Substitutions in an antibody Fv against an antibiotic biosynthesis monooxygenase

The target is an antibiotic biosynthesis monooxygenase from Alphaproteobacteria, possibly one domain of it: MIIVNGKIETGTAEDIERVSAALRARMERTRQEPGCIDYSFAIEVGAPNVMHVLEKWESEDALNTHLQVPDEAFSQAIATANVKSASIIAYTATGERVLR

The starting Fv, with VH and VL each numbered sequentially: VH: QVQLTESGPGLVAPSQSLSITCTVSGFSLTDDFIHWVRQPPGKGLEWLVVILQIGKAYYNSALKSRLSISKDNSKSQVFLKMNSLQTDDTAMYYCARLNTMEYWGQGTTLTVSS VL: DIELTQSPATLSVTPGDSVSLSCRASQSVRSKLHWYQQKSHESPRLLIKYASELASGIPSRFSGSGSGTDFTLSINSVETEDFGMYFCQQSLFTRLTFGGGTKLEIK

Modelled complex:
Amino acid sequence: MIIVNGKIETGTAEDIERVSAALRARMERTRQEPGCIDYSFAIEVGAPNVMHVLEKWESEDALNTHLQVPDEAFSQAIATANVKSASIIAYTATGERVLR
Amino acid sequence: QVQLTESGPGLVAPSQSLSITCTVSGFSLTDDFIHWVRQPPGKGLEWLVVILQIGKAYYNSALKSRLSISKDNSKSQVFLKMNSLQTDDTAMYYCARLNTMEYWGQGTTLTVSS
Amino acid sequence: DIELTQSPATLSVTPGDSVSLSCRASQSVRSKLHWYQQKSHESPRLLIKYASELASGIPSRFSGSGSGTDFTLSINSVETEDFGMYFCQQSLFTRLTFGGGTKLEIK
Repeated sequence: MIIVNGKIETGTAEDIERVSAALRARMERTRQEPGCIDYSFAIEVGAPNVMHVLEKWESEDALNTHLQVPDEAFSQAIATANVKSASIIAYTATGERVLR
Repeated sequence: QVQLTESGPGLVAPSQSLSITCTVSGFSLTDDFIHWVRQPPGKGLEWLVVILQIGKAYYNSALKSRLSISKDNSKSQVFLKMNSLQTDDTAMYYCARLNTMEYWGQGTTLTVSS
Repeated sequence: DIELTQSPATLSVTPGDSVSLSCRASQSVRSKLHWYQQKSHESPRLLIKYASELASGIPSRFSGSGSGTDFTLSINSVETEDFGMYFCQQSLFTRLTFGGGTKLEIK
């Protein structure tokens, strides 16, 4: 199982708002992909120009397959978001347990 | 308007091969992926295979040695081949779009006679 | 492989009754469970996606609940058009599976 954490900082909160429809469409499409367990964007509490992407994939193959799928509409939209920094990291998880 | 239409031979002899086509319209095969699902008469639905936008496929584990899938994006067609047909392969064959299969074709009947 | 077990296999009811159909997964499918209706000689029709979200154009008398391994499709006040087959399907893994189905029939 693969967990992906991303942190993306834009110039302003309005930069994220401007692309919010593209973010929703990206989530909807990606959640359809084989082996996608979770895919979400979230705004950081207290930092409205900072968003996180939270992903979970069944396997390395599922993630690598996702990375090969072109999404031109998303790429064009995100280019207008005035992204100042981005960090997206994948982790290999050997299991999970329910805490609540 | 999204539409899927299956076409196939109808009747095939045992031990021969099936070749069926799903023709799609209202979307591009470069954007979305297609499943094949079959239903024997009076029985449930059995998932067979998916072909992704990039041409990668995932097969039903029990059937993978007999199945192959391909597509032609420019013709908006997906092709399913199944080898070594037996009478219990008699079913309605459907194609469907995406994992939450909101769009299905009308299906094409395959009878494996004898 | 994920097995989906639907119960009961057949449910006989009178129009106006409220009913619940069960789908149980052999391991957690989280919320990646979908429900379909199939009437005689028709293609399956998506009713519920992601355990509880109504698909477009589906009447509000249909609802879904559950997560993990136990899921329920509920029909409040069954109408004559609701008789037919009902299937659950999981999409958590790269290989999809369907349940065996529940037949909803007139008593």

None of these antibodies was made or assayed, so all structures and binding effects are predictions.

The first design combined VH L52W, I54S and T100S, and predicted binding was far weaker. Originally, VH L52 lay against target P34, VH I54 covered target Q68 and V69, and VH T100 hydrogen-bonded to target Q32. The variant could not be placed reliably. Both serines removed nonpolar surface, a possible cost, and the starting Fv remained the parent.

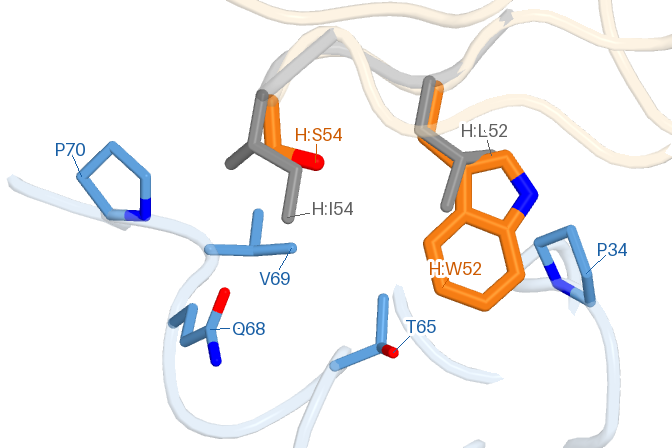
VH L52W and I54S laid onto the parent's pose near target P34, Q68 and V69, with old side chains gray, new ones orange and target residues blue. Throughout, dashed lines are the polar contacts of just the one model drawn; the text follows the consensus of the predictions, so the two can differ.

With VH K56R, VH L98N and VL R30E, predicted affinity decreased sharply. VH K56 had formed a salt bridge with target D61, VH L98 had grazed target Q32, and VL R30 had paired with target E96. No dependable pose emerged. Reversing the charge beside E96 plausibly introduced repulsion, although it was not tested alone.

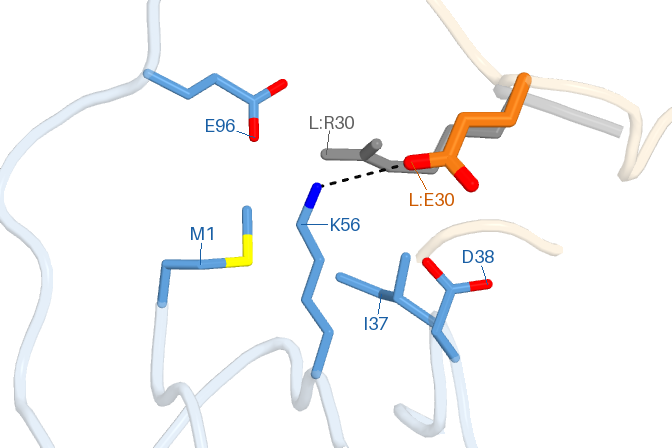
VL R30E near target I37, K56 and E96.

The modelled interface improved with VH F33V and VL F93R. The VH phenylalanine had spanned target Q32 through P34, whereas valine only brushed this stretch, and VH V50 now reached target P34. A smaller side chain may have let that loop settle in. VL R93 kept the contact with target E58 and offered a complementary charge. This design became the parent.

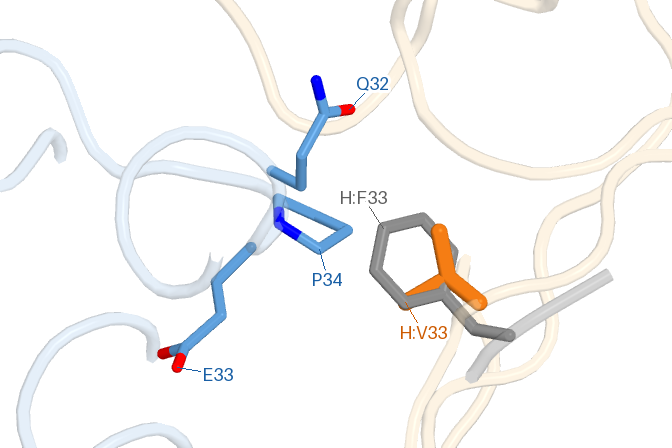
VH F33V beside target Q32, E33 and P34.

Next came VH D32Y, L52W and L98G, and predicted binding was stronger. Tyrosine met target R29, where aspartate had made no steady contact. Leucine at VH 52 had touched only target P34, but the broad tryptophan ring also reached E33, T65, H66 and V69, bridging a loop and a helix. Glycine gave up most contact with target Q32, while VH Q53 gained a hydrogen bond to target E33. All three substitutions were carried forward, including one that had also appeared in the first design.

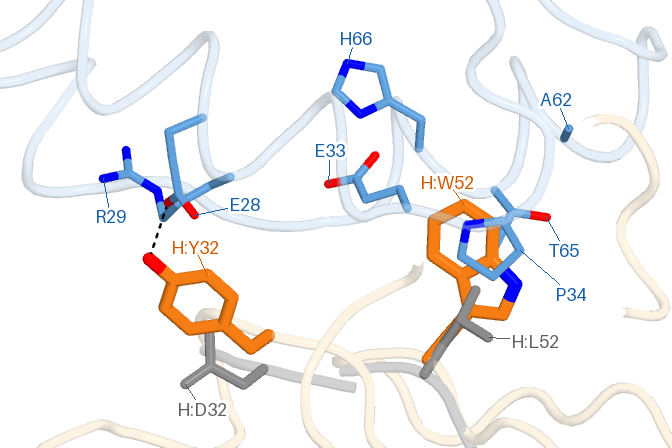
VH L52W and D32Y with target R29, E33, P34, T65 and H66.

VH V33F with VL L96I made the modelled interface deteriorate severely. The restored phenylalanine touched target P34, as valine had, and neither residue at VL 96 engaged the target. However, VH D31 and Y32 lost target R29, and VH V50 lost target P34, suggesting that the larger ring displaced its neighbors.

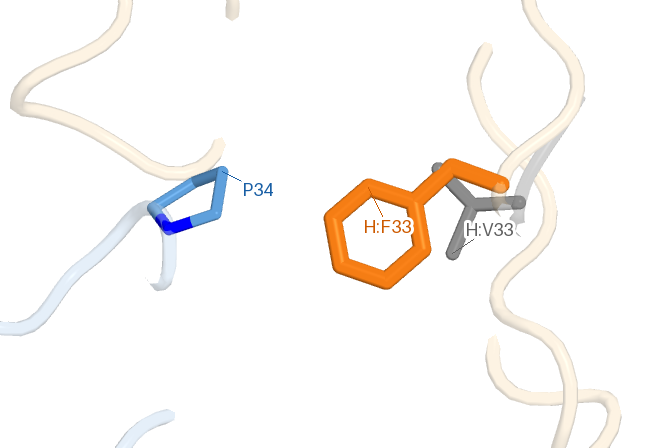
VH V33F beside target P34, with the parent laid onto the new pose.

Predicted affinity decreased with VH Y32W and G98M. Tryptophan retained target R29, and both new side chains reached target Q32. Yet VH Q53 lost its hydrogen bond to target E33, and VH N99 lost its backbone-to-backbone bond with target Q32. The added bulk may have disturbed these distance-sensitive interactions.

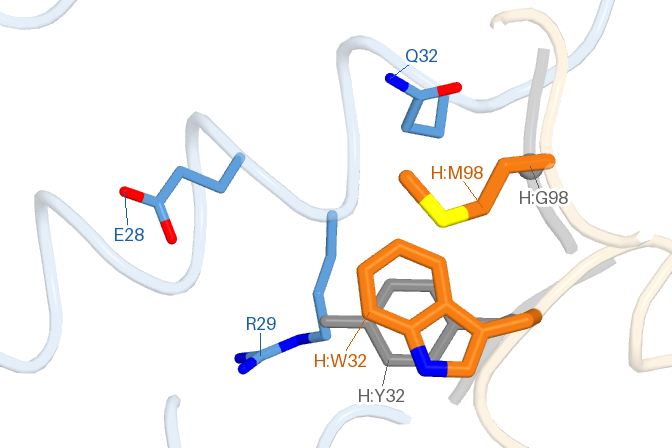
VH Y32W and G98M near target E28, R29 and Q32.

For VH V33T, VH T100S and VL K32Y, predicted binding was much weaker, and the complex could not be modelled with confidence. In the parent, VL K32 bonded to the backbone of target I37 and formed a salt bridge with target D38, which uncharged tyrosine could not reproduce. The VH substitutions also reduced nonpolar surface beside target P34 and Q32, so the cause remained uncertain.

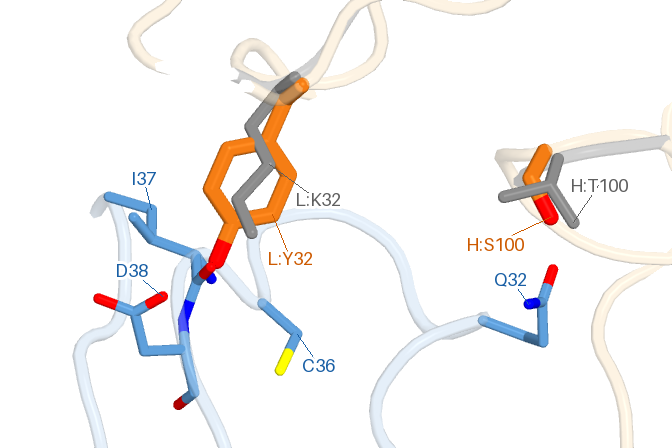
VL K32Y and VH T100S laid onto the parent's pose near target Q32, I37 and D38.

VH G98Q and N99S left predicted affinity essentially unchanged. Glutamine added contact with target Q32, and serine still hydrogen-bonded to that residue, though it lacked asparagine's bond to the backbone of target E33. VL Y50 gained a bond to target Q32, while VH D31 and Y32 lost target R29. Gains and losses apparently balanced, and the parent was kept.

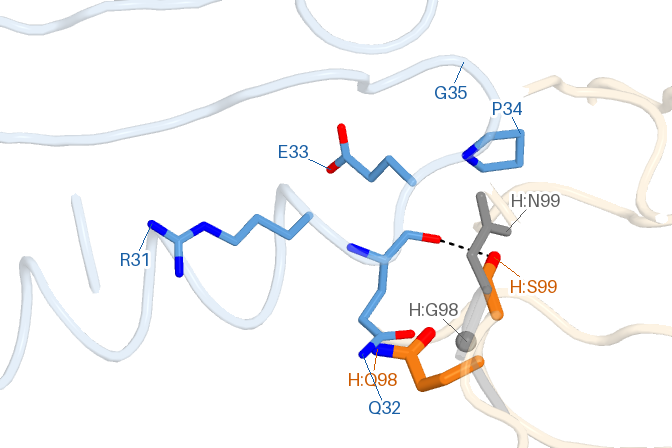
VH N99S and G98Q beside target Q32, E33 and P34.

Predicted binding also stayed about level with VH N99H, VH T100D and VL L92M. The pose shifted, and both VH positions lost their hydrogen bonds to target Q32, with histidine resting against target P34 instead. Methionine preserved leucine's contact with target I37 and added a backbone bond to target G35, perhaps in compensation. The parent again stayed.

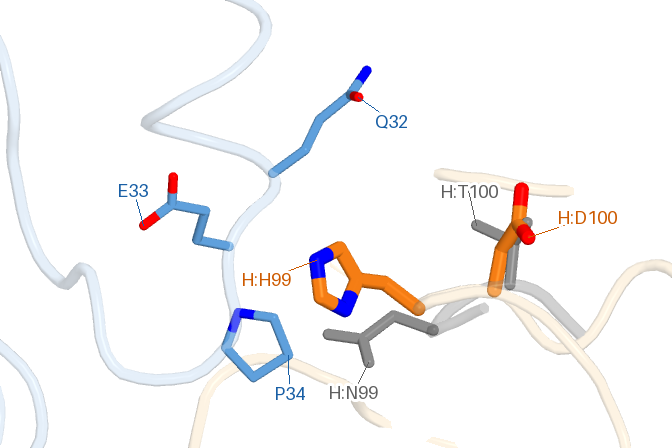
VH N99H and T100D near target Q32, E33 and P34, with the parent laid onto the new pose.

A large decrease in predicted affinity followed VH Y32D, VH W52Y and VL R93Y. The pose moved, aspartate lost target R29, and the VH tyrosine retained only target T65 from tryptophan's wide footprint. The VL tyrosine touched target I37 and E58 but could not form the salt bridge that arginine made with E58 in this parent. Aromatic coverage and charge pairing probably both suffered.

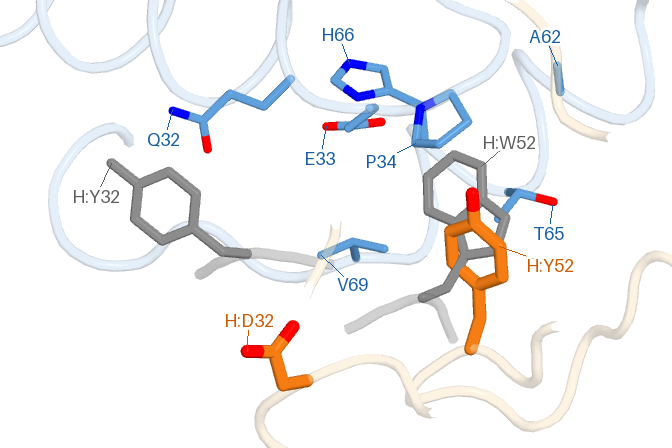
VH W52Y and Y32D with target P34, T65, H66 and V69.

The modelled interface deteriorated greatly with VH D31F, VH K56Q and VL R93N. Phenylalanine met target R29, as aspartate had, and the two amides stayed against target T65 and E58, respectively. What disappeared were the salt bridges to target D61 and E58, along with the one from VL K32 to target D38. Neutral polar groups seemed poor replacements for positive charge here.

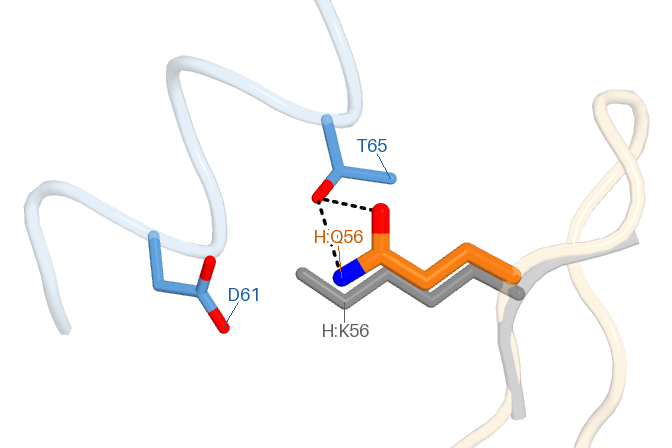
VH K56Q beside target D61 and T65.

VH Y32S, V50F and R97E gave weaker predicted binding. Serine did not reach target R29, phenylalanine touched target P34 as valine had, and VH 97 had no steady target contact before or after. VH V33 lost target P34 and VH W52 lost target H66, possibly through crowding by the new ring.

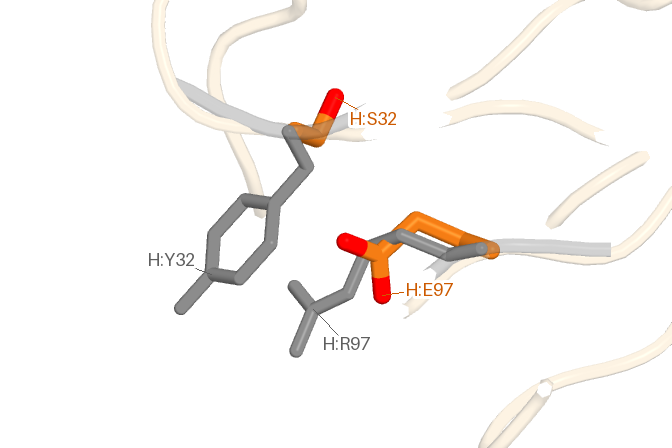
VH Y32S and R97E, with the parent laid onto the new pose and no target residue near enough to draw.

With VH D31I, VH Y58N and VL T94S, predicted affinity increased. Isoleucine kept the contact with target R29, while asparagine surrendered tyrosine's hydrogen bond to target D61 and most of its contact with P34. Like threonine, VL S94 touched target P34, but it also hydrogen-bonded to target E58 and the backbone of G35. Trimming these neighbors of P34 may have let the hydroxyl find its partners. This design became the parent.

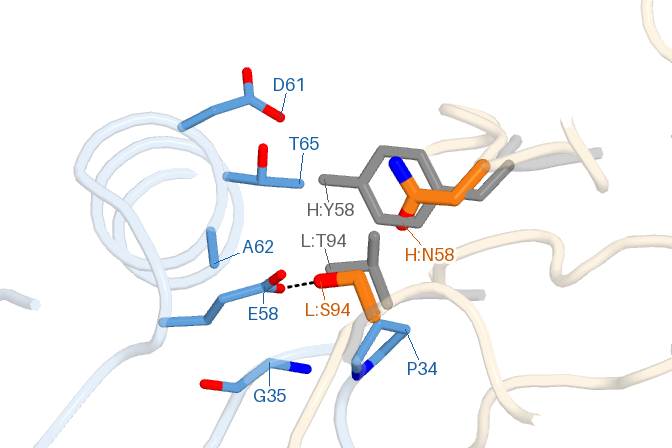
VL T94S and VH Y58N near target P34, G35, E58 and D61.

Predicted binding became far weaker with VH W52Y, N58Y and G98I. VH Y58 regained its bond to target D61, and isoleucine, like glycine, only skimmed target Q32. VH Y52 bonded to the backbone of target P34 but gave up E33, H66 and V69. New hydrogen bonds apparently did not replace that lost coverage.

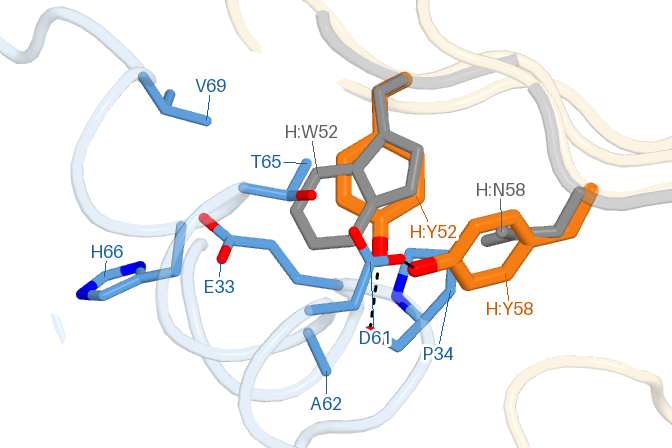
VH W52Y and N58Y with target P34, D61, T65, H66 and V69.

VH V33F, W52Y and N58Y produced a steep decrease in predicted affinity, with no trustworthy pose. The design replaced the broad tryptophan and enlarged two other side chains bordering target P34. Crowding and lost coverage were plausible causes, but there were no contacts to confirm either.

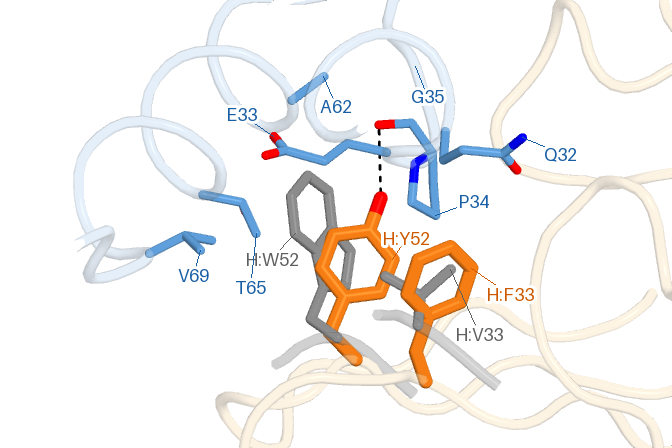
VH W52Y and V33F near target Q32, P34, T65 and V69.

The best design overall carried VH D31I, D32Y, F33V, L52W, Y58N and L98G with VL F93R and T94S. Its interface was modelled confidently, and its predicted binding was far stronger than that of the starting Fv.

Its sequence: VH: QVQLTESGPGLVAPSQSLSITCTVSGFSLTIYVIHWVRQPPGKGLEWLVVIWQIGKANYNSALKSRLSISKDNSKSQVFLKMNSLQTDDTAMYYCARGNTMEYWGQGTTLTVSS VL: DIELTQSPATLSVTPGDSVSLSCRASQSVRSKLHWYQQKSHESPRLLIKYASELASGIPSRFSGSGSGTDFTLSINSVETEDFGMYFCQQSLRSRLTFGGGTKLEIK

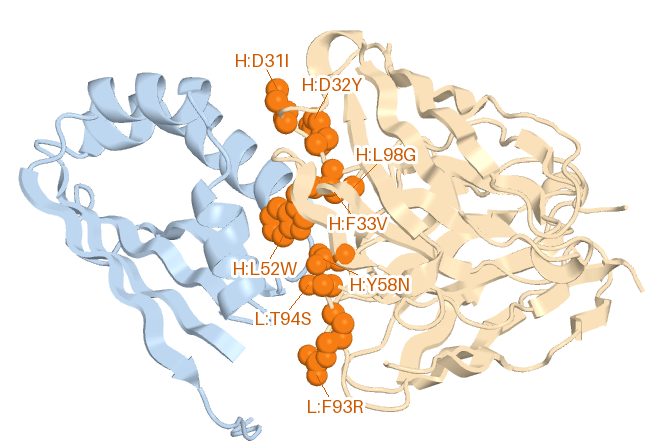
The final complex, with the target pale blue, the Fv pale orange and side chains differing from the start as orange spheres.

Although substitutions were always tested in groups, the predictions favored a consistent pattern. Around target P34, they favored tryptophan at VH 52, reaching across to target T65, H66 and V69, with compact residues at VH 33, 50 and 58. Tyrosine at VH 32 suited target R29, and serine at VL 94 suited target G35 and E58. VH N99 and T100 held target Q32 with hydrogen bonds, though alternatives were tolerated in some combinations, and glycine sufficed at VH 98. Positive side chains were favored at VH 56 and VL 30, 32 and 93, facing target D61, E96, D38 and E58, respectively. The predictions argued against removing those charges, shrinking VH W52, or crowding target P34 with additional aromatic rings.